Scientist: The target is Sporulation initiation factor Spo0A C-terminal domain-containing protein, from Erysipelotrichaceae.

Target sequence: MKFDGKYDKVIQEIAEEEGITVQDVRIYMEEAIEKAYSANNPSFMKMFGYKKPTIEEFIEIVTMNLQKSRS

Starting nanobody, numbered sequentially along the chain: QVQLQESGGGLVQPGGSLRLSCSASGSISGILILGWYRQALGKQRELVANITLFDKTKYIDSVKGRFTISRDNAKNMVYLQMNSLKPEDTAVYFCNARTLFYGGVIGIYEYWGQGTQVTVSS

Predicted structure:
Amino acid sequence: MKFDGKYDKVIQEIAEEEGITVQDVRIYMEEAIEKAYSANNPSFMKMFGYKKPTIEEFIEIVTMNLQKSRS
Amino acid sequence: QVQLQESGGGLVQPGGSLRLSCSASGSISGILILGWYRQALGKQRELVANITLFDKTKYIDSVKGRFTISRDNAKNMVYLQMNSLKPEDTAVYFCNARTLFYGGVIGIYEYWGQGTQVTVSS
Repeated sequence: MKFDGKYDKVIQEIAEEEGITVQDVRIYMEEAIEKAYSANNPSFMKMFGYKKPTIEEFIEIVTMNLQKSRS
Repeated sequence: QVQLQESGGGLVQPGGSLRLSCSASGSISGILILGWYRQALGKQRELVANITLFDKTKYIDSVKGRFTISRDNAKNMVYLQMNSLKPEDTAVYFCNARTLFYGGVIGIYEYWGQGTQVTVSS
């Protein structure tokens, strides 16, 4: 699945803010996702359907859940 | 360093219009959601509208059909067009950004502007 531009913009902006490469951001995000998935966190599993998301799926689902939550 | 700066507030008669603008500084990155909140005197801050990086919008019922949120991704700008204004819309309006960041762990960070006063009065 590729929705270029929007995902890449977020990742690029994080890389610039943190002073690291885009590749490093992707690596760190995959590690964080794997850590949360491996911990079997109930909120994580409900959000992503008991499957490990890709980075792109993570960004999309988190954004939608943030929008759905109250202020 | 101001990271979100609102403009466009003011005094307007009922039925009038205002356009609020919010500029996000270049140091704010990873923006997932931009939004407008408002706080009337003596009340809690409430959501008015937000828009995601995918251009999906959300409005509270009391402003639906009268207010329009939009964004300019190239300029990190968010706007609130407020039409058919009513006295009950009187409030301080705040720009808000929710961002994805990484500083060892993935997290959500929230930025607020200083607010701009909107007064709807005869």

All structures and effects here come from computational prediction, not measurement.

The binder's R98, in CDR3, hydrogen-bonds to the backbone of target L66 and S71. Is the R98A variant a stronger binder?

Colleague: Yes, it's predicted to be stronger and becomes the baseline. Alanine only grazes target R70, but the binder's L47, K58 and N96 all gain contacts with that residue. Removing a long, positive side chain may let the target's own arginine settle in.

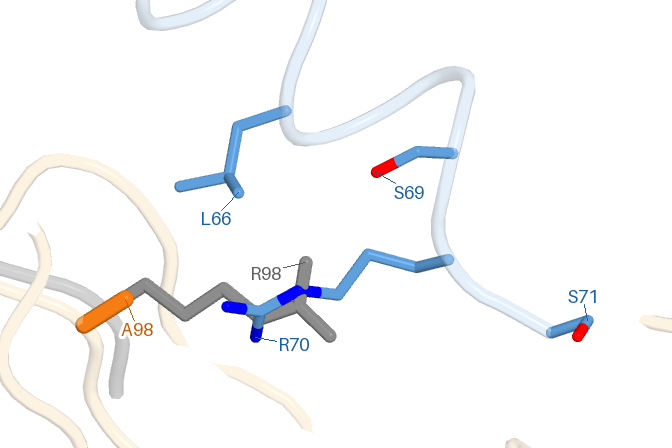
R98A beside target L66, S69, R70 and S71, with the old side chain gray, the new one orange and target residues blue. Dashes in these pictures mark polar contacts in a single prediction; the text counts only contacts that most of the models share.

Scientist: In CDR2, K58 hydrogen-bonds to the backbone of target Q67, K68 and R70. Would K58Y strengthen the grip?

Colleague: No, predicted binding stays roughly where it is, so the baseline keeps lysine. Tyrosine gives up those bonds and rests against target S71, which may compensate.

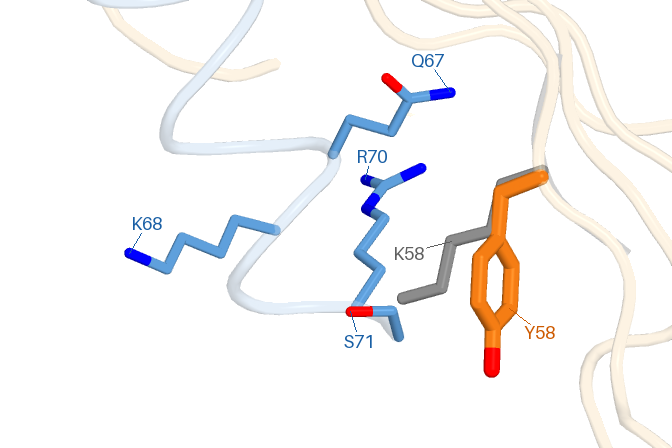
K58Y with target Q67, K68, R70 and S71.

Scientist: The backbone of CDR2's K56 bonds to target Q67, and CDR3's L100 lies against target F58. Would K56R with L100A leave binding unaffected?

Colleague: No, it's expected to drop, and neither mutation is kept. Arginine preserves the backbone bond, while alanine hardly reaches target F58. Lost hydrophobic contact is the likelier cause, though the mutations aren't tested separately.

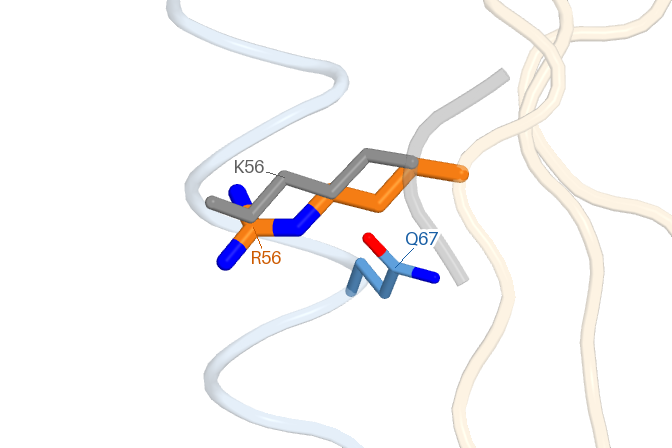
K56R with target Q67.

Scientist: G30, in CDR1, just brushes target V10 and E13. Does G30D sacrifice binding strength?

Colleague: No, predicted strength is preserved, and the baseline stands. Aspartate meets target V10, E13 and I14 but sits near the negative E17, so repulsion may cancel the added contact.

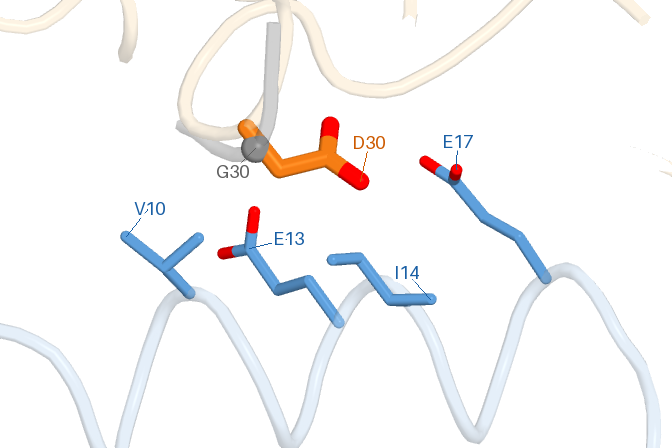
G30D with target V10, E13, I14 and E17.

Scientist: CDR1's I33 touches target L66 and Q67, while CDR3's I106 touches target M29, A32 and F58. With I33L and I106V, would you call the design stronger or weaker?

Colleague: Stronger, by prediction, and both join the baseline. Each keeps the same partners. Elsewhere, binder S29 gains a hydrogen bond to target E13, and binder F101 reaches target I20. Subtly different hydrophobic shapes may seat the loops better, but neither mutation can be credited alone.

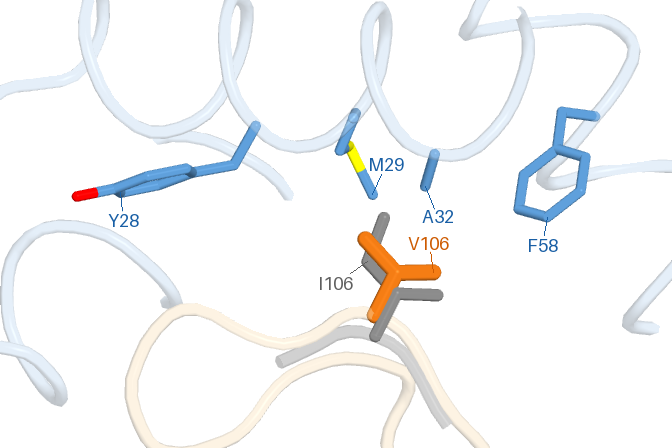
I106V with target Y28, M29, A32 and F58.

Scientist: In CDR2, T52 touches target T63 and Q67, and F54 touches target Y7, E60 and T63. In CDR3, G104 makes a backbone bond to target E18. Is a design with T52N, F54M and G104V a stronger binder?

Colleague: Yes, it's modelled as stronger, and all three carry forward. Asparagine keeps threonine's contacts and adds a hydrogen bond to target Q67. Methionine covers the same residues as phenylalanine, and valine trades the backbone bond for contact with target Y28. Both the amide pairing and the nonpolar contact could help, but their shares are unknown.

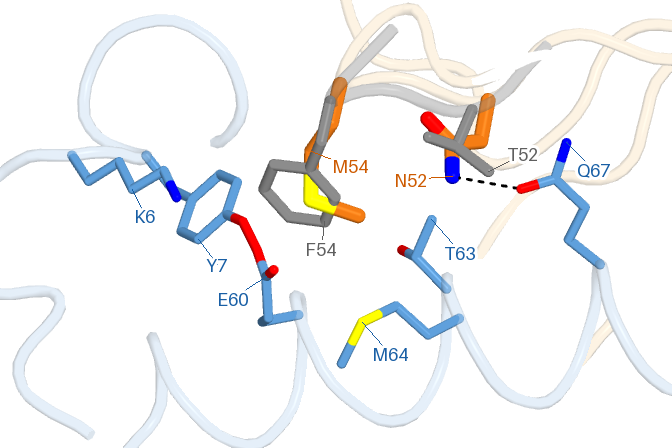
F54M and T52N with target Y7, E60, T63 and Q67.

Scientist: L53, in CDR2, nestles against target Y7, V10 and T63. Would L53T strengthen the grip?

Colleague: No, the predicted grip is far weaker, so leucine stays. Threonine only skims target Y7 and T63, and the neighboring M54 loses target Y7 too. A short, polar side chain probably can't fill this largely hydrophobic patch.

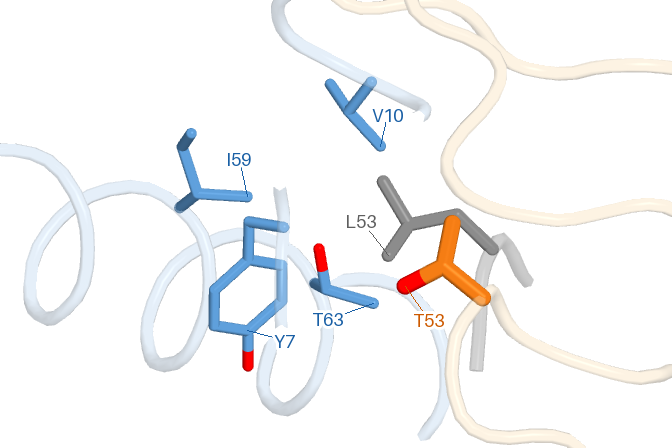
L53T with target Y7, V10, I59 and T63.

Scientist: Binder N52 sits against target T63 and hydrogen-bonds to target Q67. Is it true that N52Y would leave binding unaffected?

Colleague: No, predicted binding falls sharply, and the baseline is unchanged. The model can't place this design reliably, so there are no new contacts to interpret. Since threonine and asparagine both fit, an aromatic ring may simply be too large.

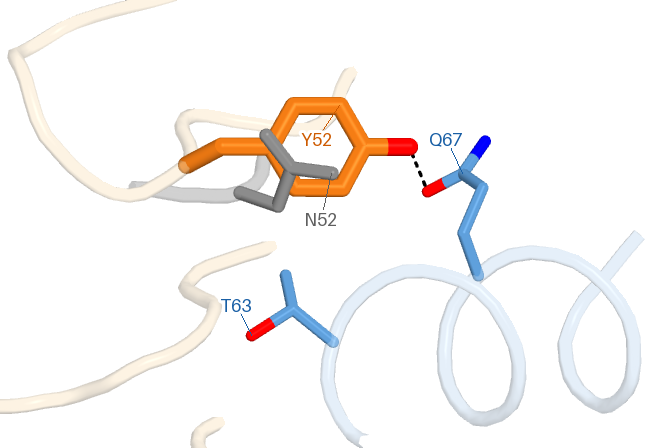
N52Y with target T63 and Q67.

Scientist: CDR1's S29 now leans on target E13. Does S29G sacrifice binding strength?

Colleague: No, computed strength improves, making this the baseline. Glycine has only faint contact with target V10 and E13, while binder L53 gains target I59. Losing the side chain may let the loop relax and the nanobody seat better.

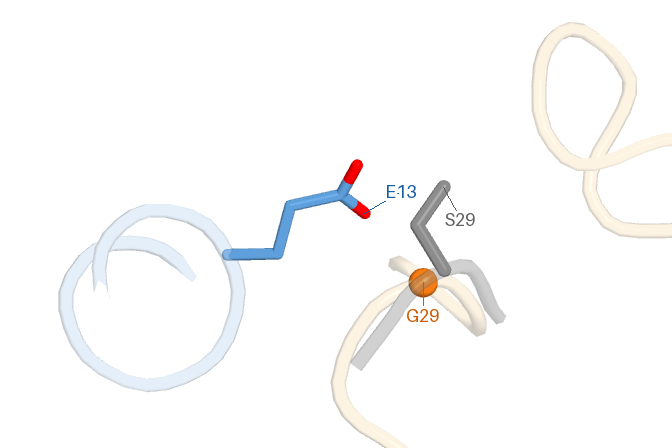
S29G with target E13.

Scientist: Nearby, binder S27 hydrogen-bonds to target E13 and, through its backbone, to target E17. Would S27N give a stronger or weaker binder?

Colleague: Weaker, in the prediction, so serine remains. Asparagine touches target E17 and bonds to E18 instead. Binder L53 loses target V10, and binder F101 loses target E18 and Y28. The new polar contacts seem to come at the cost of packing elsewhere.

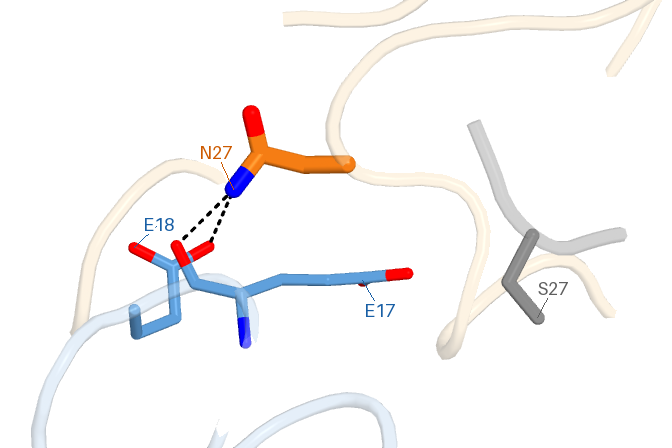
S27N with target E17 and E18, with the old binder laid onto the new pose.

Scientist: Binder N52 and K56 both bond to target Q67, and binder V104 touches target Y28. Is the variant with N52Q, K56H and V104E a stronger binder?

Colleague: No, it's predicted to be much weaker, and none is kept. No dependable binding arrangement emerges. Glutamine may be too long for position 52, and glutamate puts a charge where valine met an aromatic ring, but any of the three could be responsible.

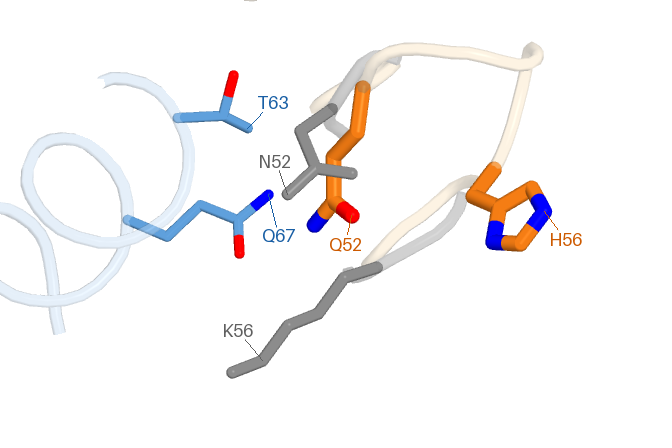
N52Q and K56H with target T63 and Q67.

Scientist: Binder G30 lightly touches target V10, E13 and I14, while binder L53 fits against target Y7, V10, I59 and T63. Would G30P with L53A strengthen the grip?

Colleague: No, the modelled grip weakens greatly, and the baseline holds. Proline meets target I14, but alanine retains only a trace of contact with target T63, and binder S27 loses both its hydrogen bonds. Shrinking leucine probably hurts, as it does with threonine, though proline's rigidity may contribute.

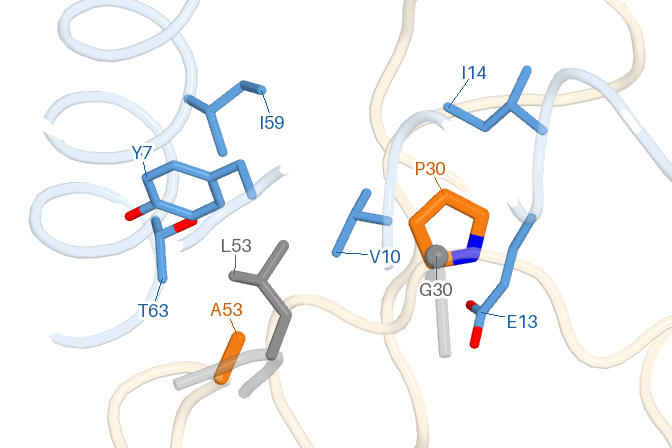
L53A and G30P with target Y7, V10, I14, I59 and T63.

Scientist: CDR1's L32 touches target L66. In CDR3, F101 spans target I14, E18, V25, Y28 and M29, and G103 makes a backbone bond to target E18. Would L32G, F101V and G103T together leave binding unaffected?

Colleague: No, it's expected to drop steeply, so all three are discarded. Threonine keeps the backbone bond, but glycine scarcely reaches target L66, and valine only brushes target E18. Binder L100 also loses target M29 and F58. Stripping away two large hydrophobic side chains is a plausible cause, although no mutation is isolated.

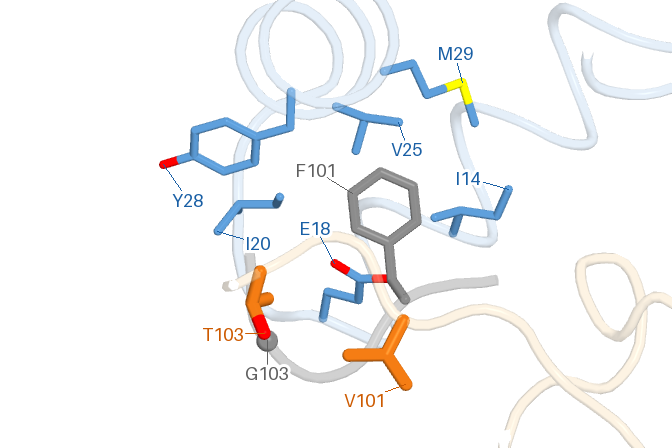
F101V and G103T with target I14, E18, V25, Y28 and M29.

Scientist: Binder G29 sits lightly by target V10 and E13, and binder L53 still covers target Y7, V10, I59 and T63. Does combining G29Y and L53T sacrifice binding strength?

Colleague: Yes, a great deal of predicted strength, and the baseline stays. Tyrosine contacts target E13, I14 and E17 and bonds to E18, but threonine keeps only a slight touch on target Y7. L53T is already very costly alone, so all we can say of tyrosine is that it doesn't rescue the design.

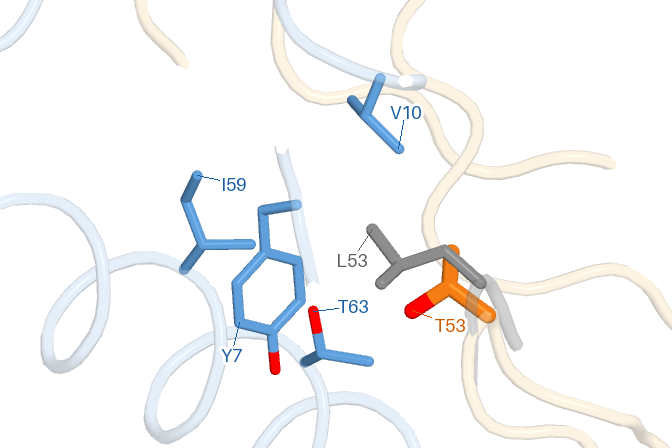
L53T with target Y7, V10, I59 and T63.

Scientist: Binder L33 rests against target L66 and Q67. Would you call L33V stronger or weaker?

Colleague: Far weaker, as computed, so leucine is retained. Valine touches the same residues, so its own contacts don't explain the loss. However, binder L53 loses target I59, and binder M54 loses target E60 and T63. Being shorter than leucine or isoleucine, valine may shift how CDR2 meets the helix.

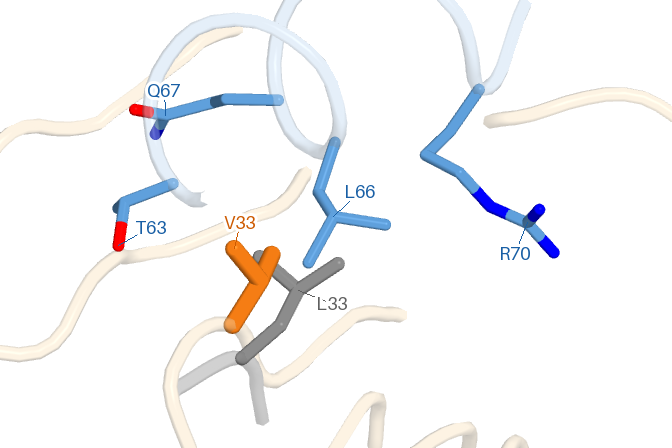
L33V with target T63, L66, Q67 and R70.

Scientist: In CDR1, G26 grazes target E17, S27 bonds to target E13 and E17, and G29 grazes target V10 and E13. Is a design with G26K, S27A and G29D a stronger binder?

Colleague: No, it's predicted to be much weaker and isn't adopted. Lysine forms a salt bridge with target E13 and aspartate touches target K9, but alanine holds no lasting contact. Binder L53 loses target I59 and T63, and binder L100 loses target M29. Together, the mutations appear to pull the nanobody out of register.

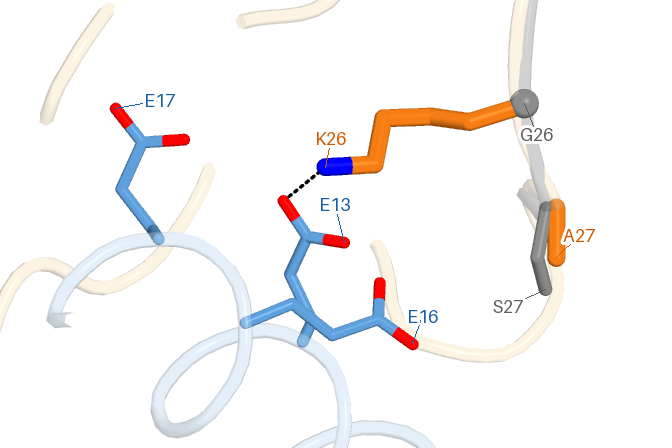
G26K and S27A with target E13, E16 and E17, with the old binder laid onto the new pose.

Scientist: With binder G29 only just reaching target V10 and E13, would G29N strengthen the grip?

Colleague: No, it weakens the predicted grip, and glycine stays. Asparagine lies against target E13, while binder L53 loses target V10 and I59. As with serine, a side chain here seems to keep that leucine from its best fit.

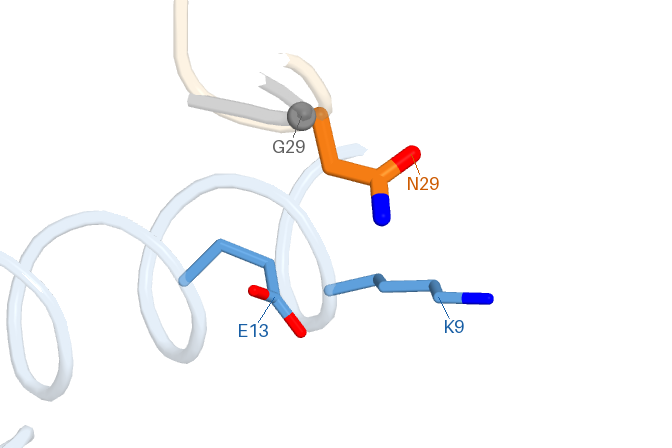
G29N with target K9 and E13.

Scientist: Which design comes out best overall?

Colleague: The baseline carrying S29G, I33L, T52N, F54M, R98A, G104V and I106V. It's predicted to bind far better than the start, with a confidently modelled interface.

Its sequence is: QVQLQESGGGLVQPGGSLRLSCSASGSIGGILLLGWYRQALGKQRELVANINLMDKTKYIDSVKGRFTISRDNAKNMVYLQMNSLKPEDTAVYFCNAATLFYGVVVGIYEYWGQGTQVTVSS

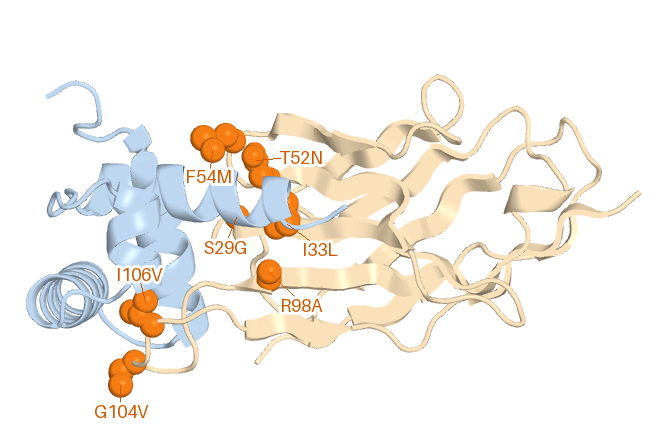
The final complex, with the target pale blue, the binder pale orange and side chains that differ from the start as orange spheres.

Scientist: So what does this target want from a binder?

Colleague: The predictions favor well-fitted hydrophobic side chains on its helices. The clearest cases are binder L53, against target Y7, V10, I59 and T63, and binder L33, against target L66 and Q67. In CDR3, F101 and L100 cover the patch around target M29, with V104 and V106 alongside, though that evidence comes from combined mutations.

Around this core, the predictions favor compact polar residues on the binder: N52 bonding to target Q67, and S27 bonding to target E13 and E17. They also prefer glycine at binder position 29 and alanine over arginine at 98, near target R70. Binder positions 30 and 58 tolerate aspartate and tyrosine, respectively, without gain.

They argue against shortening the leucines at 33 and 53, putting bulk at 52, or adding CDR1 contacts that cost hydrophobic packing elsewhere.